# Antibody side chains at the interface with a Fis family regulator

The target was a Fis family transcriptional regulator from Paraburkholderia, possibly a single domain of it.

Target sequence: MLLPLPAATVRALSLESHTALAAVIAGHATAPVVNRLFKTLYLTWFLQQGMGELPETEAFRSAEAALMLCSRCVREGREWRLAEAGRVALCHILALNDHLLACAPAHCHAEATRRLRKLATSRALGASSDLP

Starting antibody Fv: VH: EVQLQESGPSLVKPSQTLSLTCSVTGDSITRYSWSWIRKFPGNKLEYMGYIYGSEYTYYHPSLKSRISITRDTSKNQHYLQLSSVTTEDTATYYCANFGGSYWGEGTLVTVSA VL: DIVLTQSPATLSVTPGDSVSLSCRASQSIGSLLHWYQQKSHESPRLLIKYASILLSGIPSRFSGSGSGTDFTLSINSVETEDFGMYFCQQVSKDLRTFGGGTKLEIK

Computed backbone of the complex, before any changes:
């Protein structure tokens, strides 16, 4: 089946991601919020590859670094503010995710989802180098 | 850097099959989806189709009965076959990745008796 | 099929002029439109993806805007290397159609 995801599904996924980013920008990061952003980050990476687009490596690395720091601060109960570079990178990634979800065939999304699950399993068992 | 190069005959007779090869260097073809596009005299571009993975293809509806796009991962190549050609198939043929960021140089194919 | 209509067909300008090229879609495609440049004897070169995202290595004098059915490629202060053909492509459907092109030429 080659059809893109239903528009309502795309809007729901987009809303979840943008709401999570707004919470982080407002200083209200929680483990579930940060986990949502990690999922969006890696899904965007895998979708770009499956769609045959040139990957946004610099934006990805900046967003990942910002989320890793945010995650650590949440675990340790420390105050943390999203730096401007991290905010710009995350905004870019979420916008790109919106575009990719709107036009990716269902099989591209399914492949990206399988790769996301594989990455999560690999990190639960040990480090993985599936990313840059 | 990913680079693409088309190869194949520049002259094909009507009713024959046009066969072109796209050779990819700089990365594995398994990493991307691959497209064929042609440019007719008069600067009209037509998207012919793409291949995703080992088994999935999409073809332009008007070409579906006579087009085949395939790949060979061991040679890092993908291929276009267009059967039963006519003079209306005269065009410059390009291979590209699905996202459009990498293009081959193009190869002019003339269909003439 | 989604038809893309580009206008004007030809645009004659002097280097240093600023210009806008139009692409209109026969139905809404959101922001799912790419812009390509093709100079004589060269392959198409992707300039802008998803209506407004400039690819790495493309000069900042290029920009894109629009959504829905009406899209614009803008070039601030045209340089001599900018002359050539410009094509829009919709990417909202598997049948990815191109516009007829706009020729940007020296006056």
């Amino acid at each position: 089946m080659l059809l893109p995801l239903p528009a309502a599904t795309v809007r729901a996924l987009s809303l979840e991601s943008h709401t999570a980013l707004a919470a982080v920008i407002a200083g209200h990061a929680t483990a579930p919020v940060v986990n949502r952003l990690f999922k969006t980050l890696y899904l965007t990476w895998f979708l770009q590859q499956g769609m045959g687009e040139l990957p946004e490596t610099e934006a990805f690395r900046s967003a990942e670094a910002a989320l890793m720091l945010c995650s650590r601060c949440v675990r340790e109960g420390r105050e943390w503010r999203l730096a401007e570079a991290g905010r710009v990178a995350l905004c870019h990634i979420l916008a790109l995710n919106d575009h990719l979800l709107a036009c990716a065939p269902a099989h591209c999304h399914a492949e990206a989802t399988r790769r996301l699950r594989k990455l999560a399993t690999s990190r639960a068992l040990g480090a993985s180098s599936d990313l840059p | 850097e990913v680079q693409l190069q088309e190869s194949g005959p520049s002259l094909v007779k009507p009713s024959q099959t046009l066969s072109l090869t796209c050779s990819v260097t700089g990365d594995s073809i398994t990493r991307y989806s691959w497209s064929w596009i042609r440019k007719f005299p008069g600067n009209k571009l037509e998207y012919m189709g793409y291949i995703y993975g080992s088994e999935y293809t999409y073809y332009h509806p008007s070409l579906k009965s006579r087009i085949s796009i395939t790949r060979d991962t061991s040679k890092n190549q993908h291929y276009l076959q267009l059967s039963s050609v006519t003079t209306e198939d005269t065009a410059t043929y390009y291979c590209a990745n699905f996202g459009g960021s990498y293009w081959g140089e193009g190869t002019l194919v003339t269909v003439s008796a | 099929d989604i038809v893309l209509t580009q206008s004007p067909a030809t645009l004659s300008v002097t280097p240093g002029d600023s210009v806008s090229l139009s692409c209109r879609a026969s139905q809404s495609i959101g922001s799912l439109l790419h812009w390509y440049q093709q100079k004589s004897h060269e392959s198409p070169r992707l300039l802008i993806k998803y209506a407004s995202i400039l690819l790495s290595g493309i000069p900042s004098r290029f920009s894109g805007s629009g959504s829905g059915t009406d899209f614009t490629l803008s070039i601030n202060s045209v340089e001599t290397e900018d002359f050539g053909m410009y094509f829009c492509q919709q990417v909202s459907k598997d049948l990815r159609t191109f516009g007829g092109g706009t020729k940007l030429e020296i006056k």

All structures and binding effects described here were predicted by computation, and none was measured.

## The heavy- and light-chain CDRs

The first variant carried H:S33N in CDR-H1. (H: and L: mark the antibody's heavy and light chains, each numbered sequentially; unprefixed residues are the target's.) H:Ser33 had no assignable partners, because the starting design, the first parent, could not be placed reliably on the target. After the mutation, predicted affinity was lower. The placement stayed uncertain, so contacts offered no explanation.

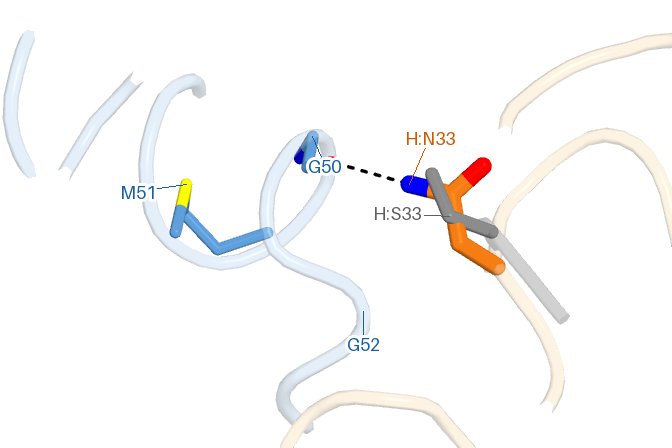
H:S33N is shown with Gly50, Met51 and Gly52, the old side chain in gray, the new one in orange and target residues in blue. Only one of the repeated predictions is pictured each time, with dashes for its possible hydrogen bonds; the discussion ignores those that don't recur across predictions.

H:F98I/L:L32W exchanged hydrophobic residues in CDR-H3 and CDR-L1, neither with known partners. Against the parent, its modelled binding was judged worse. Again no dependable binding mode emerged.

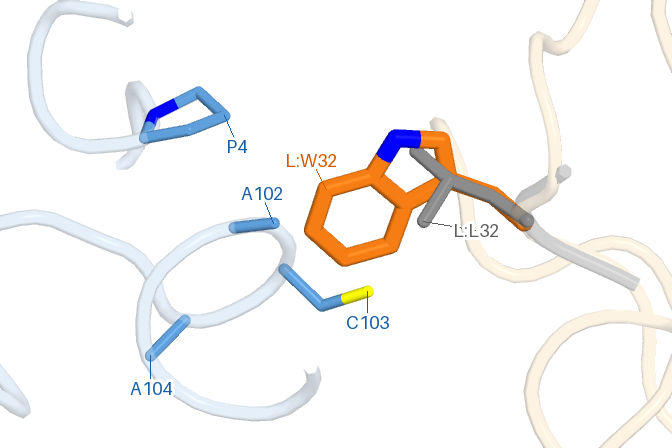
L:L32W is shown with Pro4, Ala102, Cys103 and Ala104, the old binder superposed on the new pose.

H:Y56W/H:S101R/L:R96S altered CDR-H2, CDR-H3 and CDR-L3, where contacts were likewise undefined. The predicted binding outlook was negative. Its position on the target remained unresolved, and the starting design stayed the parent.

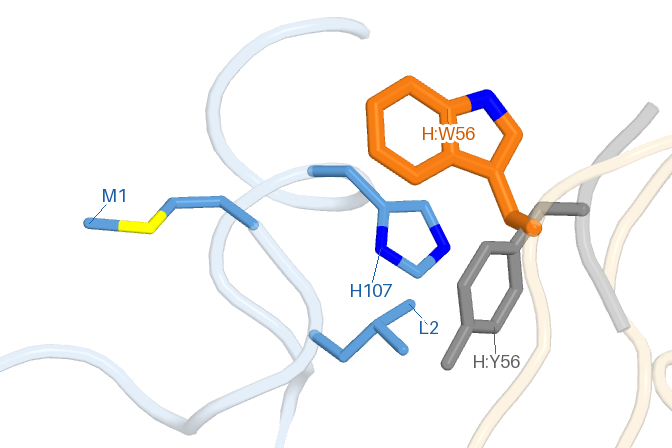
H:Y56W is shown with Met1, Leu2 and His107.

H:N97S/L:S31Q/L:I53Y changed residues in CDR-H3, CDR-L1 and CDR-L2 that had no established partners. Following these mutations, the modelled complex showed greatly improved binding, and the variant became the parent. An interface was now defined: H:Ser97 sat against Gly52 and hydrogen-bonded to its backbone, L:Gln31 leaned on His99, and L:Tyr53 on His92. Gripping a target loop and a helix together may have fixed the orientation, although no single mutation could be credited.

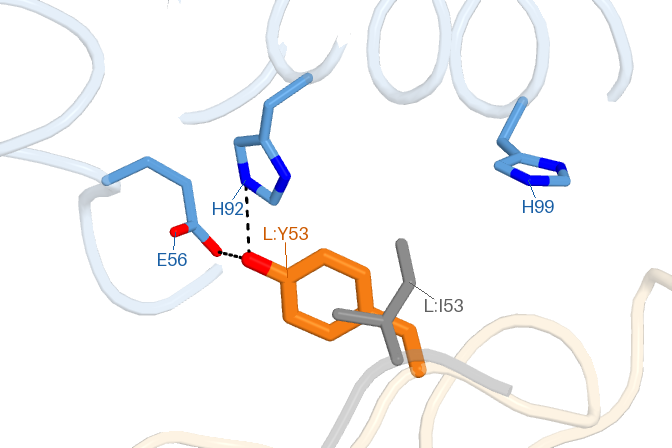
L:I53Y is shown with Glu56, His92 and His99.

## The heavy chain around Gln49–Leu54 and His107

In H:Y32L/H:S33D/L:Q31R, the old H:Tyr32 had rested on Gln49 and Gly52, H:Ser33 had hydrogen-bonded to the Gly50 backbone, and L:Gln31 had touched His99. The predictions suggested that these mutations severely impaired binding. The antibody lost its defined placement. An aspartate beside a backbone carbonyl could be unfavorable, but that change was not isolated.

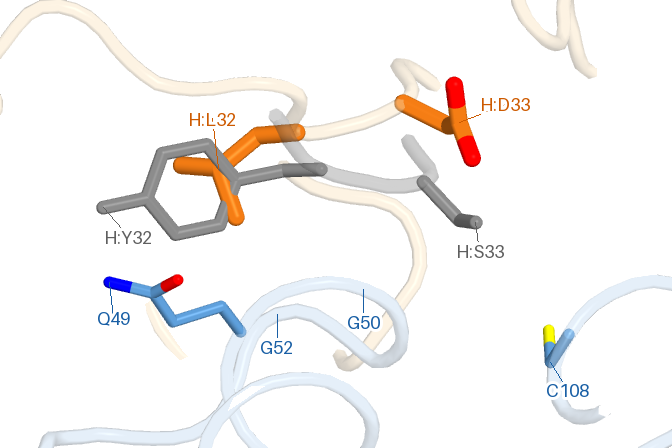
H:Y32L/H:S33D is shown with Gln49, Gly50, Gly52 and Cys108.

H:R31Y/H:Y52T/L:L32S replaced three interface residues. H:Arg31 had touched Gln49 and formed a salt bridge with Asp130, while lying near the similarly charged Arg115. H:Tyr52 in CDR-H2 had covered His107, Cys108 and Glu111, and L:Leu32 had met Ala102 and Cys103. After these mutations, computed affinity was far lower. No reliable complex remained, perhaps because a charge pair and nonpolar contacts were removed together.

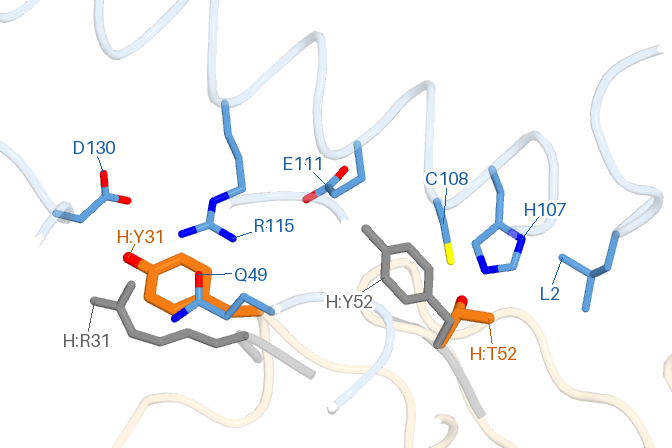
H:R31Y/H:Y52T is shown with target residues including Gln49, His107, Glu111, Arg115 and Asp130.

H:R31G/H:Y52L/H:S101W changed the same arginine and tyrosine, plus H:Ser101, which had nestled against Glu53 and Leu54 and bonded to the Leu54 backbone. Its predicted binding was judged much worse than the parent's. The placement became uncertain, and tryptophan may have been too bulky for the serine's site.

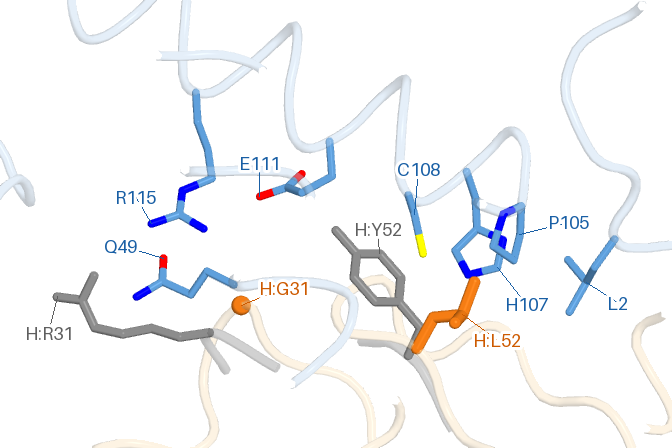
H:R31G/H:Y52L is shown superposed on the parent's pose, with target residues including Gln49, His107, Glu111 and Arg115.

H:Y52G/H:S101R/L:L55I again replaced H:Tyr52, by His107, and H:Ser101, by Leu54, along with L:Leu55 in CDR-L2, which had only grazed Leu54. The computed binding outlook was strongly negative. This variant also lacked a trustworthy placement and was dropped. Every large residue tried at H:101 accompanied a loss, suggesting limited room, though other mutations were always present.

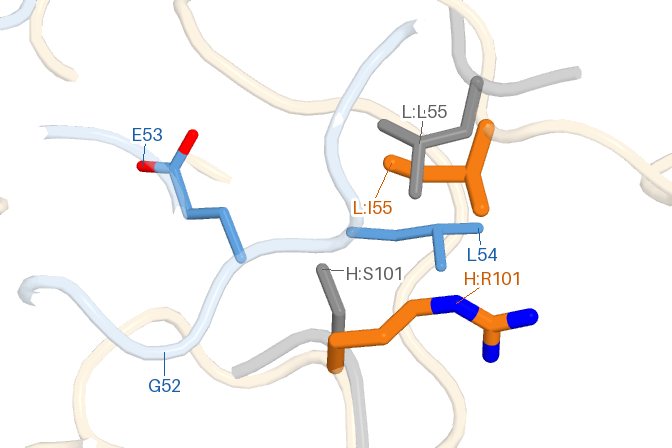
H:S101R/L:L55I is shown with Gly52, Glu53 and Leu54.

H:Y32V alone removed the ring that had lain against Gln49 and Gly52. Following this mutation, the complex showed improved predicted binding, giving a new parent. Valine only brushed Gln49, Gly50 and Gly52, and L:Asp94 lost its contact with Leu2. These contacts did not explain the gain, although a compact side chain may have let the neighboring backbones settle together more easily.

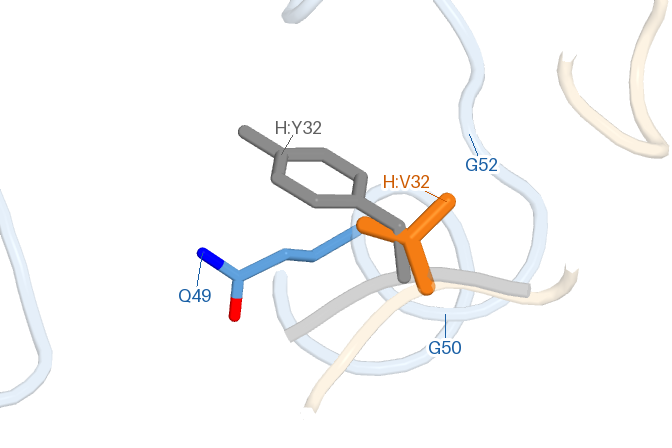
H:Y32V is shown with Gln49, Gly50 and Gly52.

## CDR-H2 and CDR-L2 against the target's histidines

H:Y50H/H:Y52N/L:Y53F replaced three tyrosines. H:Tyr50 had contacted His107, H:Tyr52 had contacted His107 and Glu111, and L:Tyr53 had touched and hydrogen-bonded to Glu56 and His92. According to the predictions, the combination weakened binding. Neither new heavy-chain residue held a lasting contact, while L:Phe53 spread over His92, Ala95, Leu96 and His99 without the hydrogen bonds. Also lost were the H:Arg31–Asp130 salt bridge, an H:Ser33–Gly50 hydrogen bond and the H:Tyr56–His107 contact. Uncovering His107 plausibly contributed.

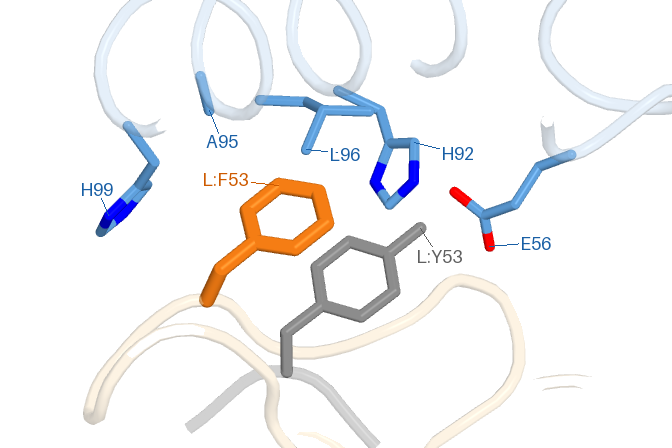
L:Y53F is shown with Glu56, His92, Ala95, Leu96 and His99.

H:Y52G/L:K93G removed the tyrosine beside His107 and Glu111 and a CDR-L3 lysine with no persistent partner. After these mutations, predicted affinity was higher, and both were carried forward. H:Gly52 just reached His107, L:Gly93 stayed out of steady contact, and an H:Ser33 hydrogen bond to Gly50 was absent. The contacts left the gain unexplained. Still, the tyrosine appeared dispensable here, so the earlier loss with H:Y52G probably depended on the accompanying mutations or the different parent.

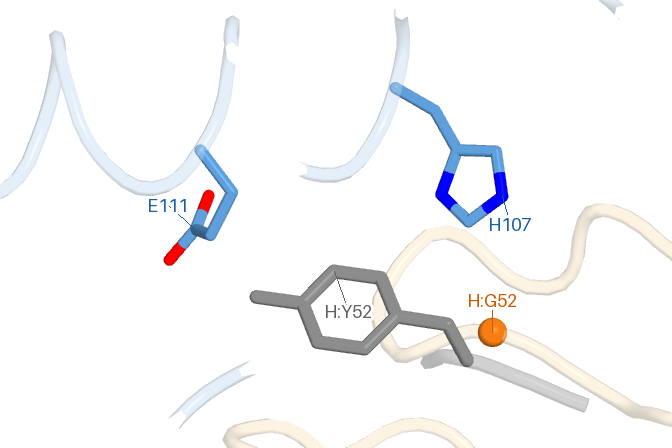
H:Y52G is shown with His107 and Glu111.

## CDR-H3 at the Gly52 loop

H:S97N/L:Y53T restored the starting asparagine where H:Ser97 had bonded to the Gly52 backbone, and removed a ring that now lay on His92 and His99. Compared with the parent, its modelled binding was judged far worse. H:Asn97 kept the serine's interactions, but L:Thr53 made no stable contact, and the H:Ser101–Glu53 and H:Tyr102–Gly52 contacts disappeared. The larger asparagine may have nudged CDR-H3, or the lost light-chain contact may have mattered.

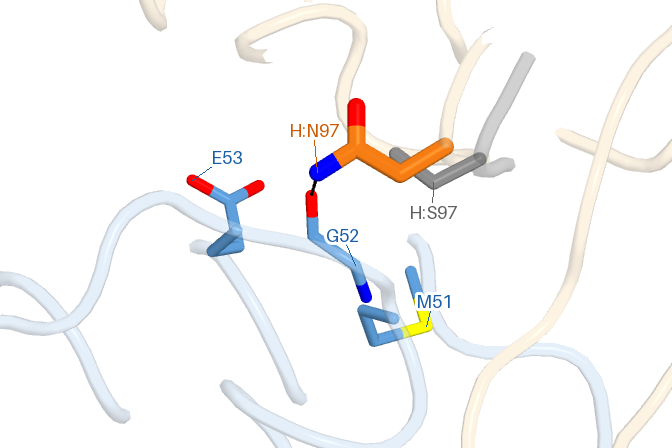
H:S97N is shown with Met51, Gly52 and Glu53.

H:S97Y changed only the serine held against Gly52. The predicted binding outlook was sharply negative. The antibody could no longer be placed with confidence. Since glycine has no side chain, a partner can approach its backbone closely, and such a site probably had room for a small hydroxyl group but not an aromatic ring.

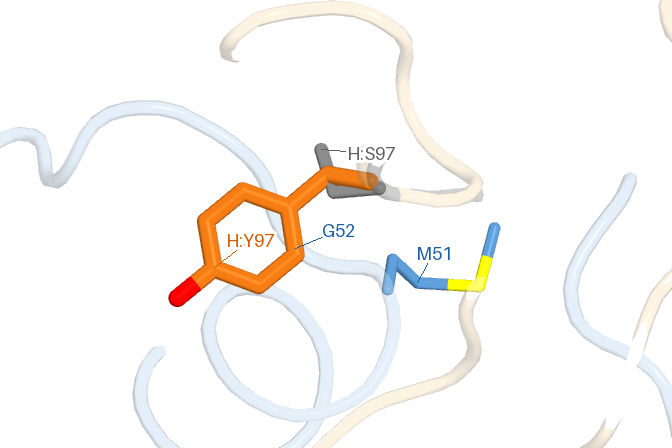
H:S97Y is shown superposed on the parent's pose, with Met51 and Gly52.

## Both chains around His92–His107

L:L32M replaced the leucine resting on Ala102 and Cys103. Following this mutation, the modelled complex showed essentially unchanged binding, and leucine was retained. Methionine met the same partners, suggesting that either medium-sized nonpolar residue suited this patch. Elsewhere, L:Gln31 and L:Tyr53 left His99, while L:Tyr53 gained hydrogen bonds to Glu56 and His92 and H:Tyr58 reached Met1.

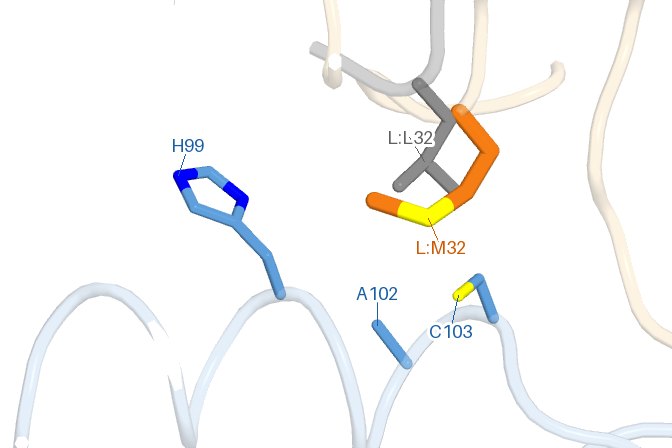
L:L32M is shown with His99, Ala102 and Cys103.

In H:Y50W/L:Y53I/L:V91I, the old H:Tyr50 had hydrogen-bonded to His107, L:Tyr53 had covered His92 and His99, and L:Val91 in CDR-L3 had skimmed Cys103. The predictions indicated that the combination improved binding, and it became the parent. H:Trp50 lay across Leu2, Pro105 and His107, whereas L:Ile53 and L:Ile91 touched their predecessors' partners only lightly. The broad indole ring was a plausible, unproven source of the gain. The return to isoleucine also showed that L:53 need not be aromatic.

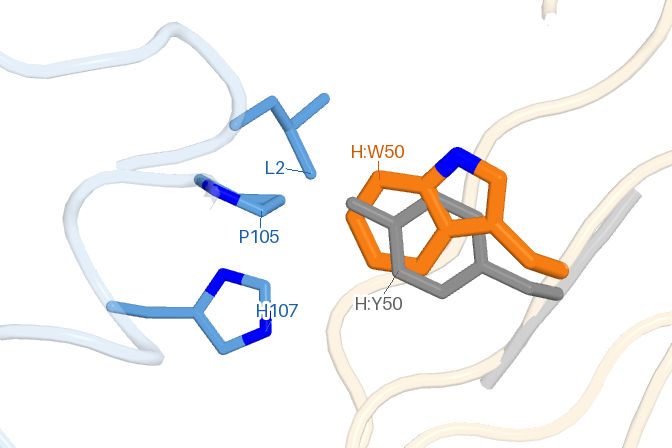
H:Y50W is shown with Leu2, Pro105 and His107.

H:F98M/H:Y102H/L:K49H altered two CDR-H3 aromatics and a framework lysine. H:Phe98 had pressed against Met51 and Pro105, H:Tyr102 against Gly52 and Leu54, and L:Lys49 had formed salt bridges with Glu53 and Glu56. After these mutations, computed affinity was far lower. The antibody shifted: H:Met98 met Gly52, H:His102 kept only Leu54, and L:His49 made glancing contacts with Gln48, Glu53, Glu56 and Leu96. H:Val2 and H:Val32 gained contacts, but H:Ser33 lost its backbone bond to Gly50, and H:Trp50 left Leu2 and Pro105. Histidine, short and mostly neutral, probably could not replace lysine between the glutamates, though the aromatic changes may also have contributed.

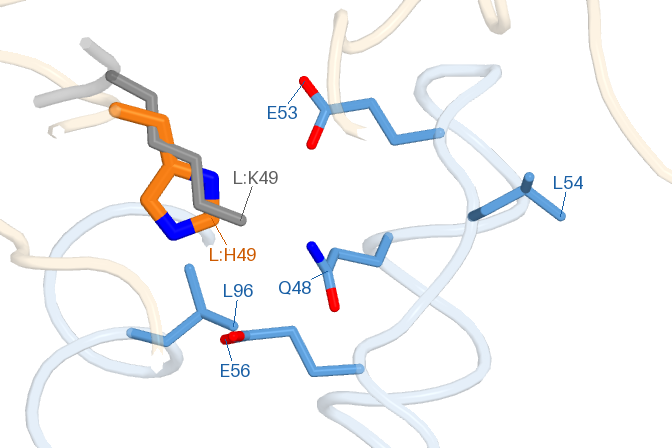
L:K49H is shown with Gln48, Glu53, Leu54, Glu56 and Leu96.

## The interface as a whole

The best design was the H:Y50W/L:Y53I/L:V91I variant, with a confidently modelled interface and far better predicted binding than the start. Its net mutations were H:Y32V/H:Y50W/H:Y52G/H:N97S/L:S31Q/L:V91I/L:K93G.

Final design: VH: EVQLQESGPSLVKPSQTLSLTCSVTGDSITRVSWSWIRKFPGNKLEYMGWIGGSEYTYYHPSLKSRISITRDTSKNQHYLQLSSVTTEDTATYYCASFGGSYWGEGTLVTVSA VL: DIVLTQSPATLSVTPGDSVSLSCRASQSIGQLLHWYQQKSHESPRLLIKYASILLSGIPSRFSGSGSGTDFTLSINSVETEDFGMYFCQQISGDLRTFGGGTKLEIK

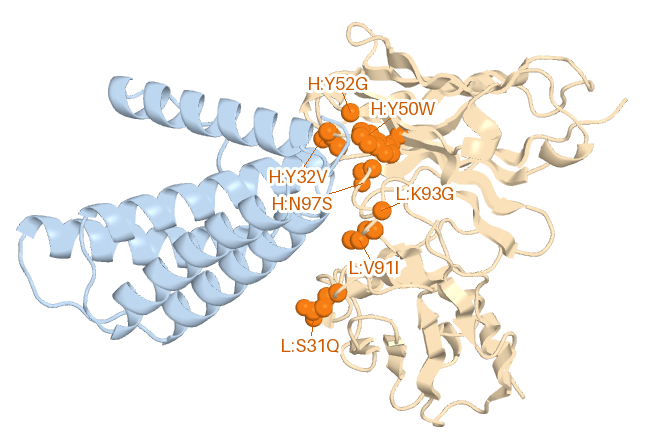
The final complex is shown with the target in pale blue, the binder in pale orange and side chains that differ from the start as orange spheres.

The predictions favored a close fit along the target's Gly50–Leu54 backbone, with hydrogen bonds from H:Ser33, H:Ser97, H:Gly99 and H:Ser101, and compact valine over tyrosine at H:32. Aromatics flanked this strip: H:Phe98 on Met51 and Pro105, H:Tyr102 on Gly52 and Leu54, and H:Trp50 and H:Tyr56 around Leu2 and His107.

On the light chain, the favored design paired a positive charge, L:Lys49, with Glu53 and Glu56. L:Tyr50 bonded to Glu53 and covered Leu96, His99 and Cys103, L:Gln31 met His99, and leucine or methionine at L:32 suited Ala102 and Cys103.

The predictions argued most clearly against bulk at H:97. Less certainly, because the mutations came in groups, they disfavored large residues at H:101, aspartate at H:33, smaller rings at H:50, and replacing H:Arg31, H:Phe98, H:Tyr102 or L:Lys49.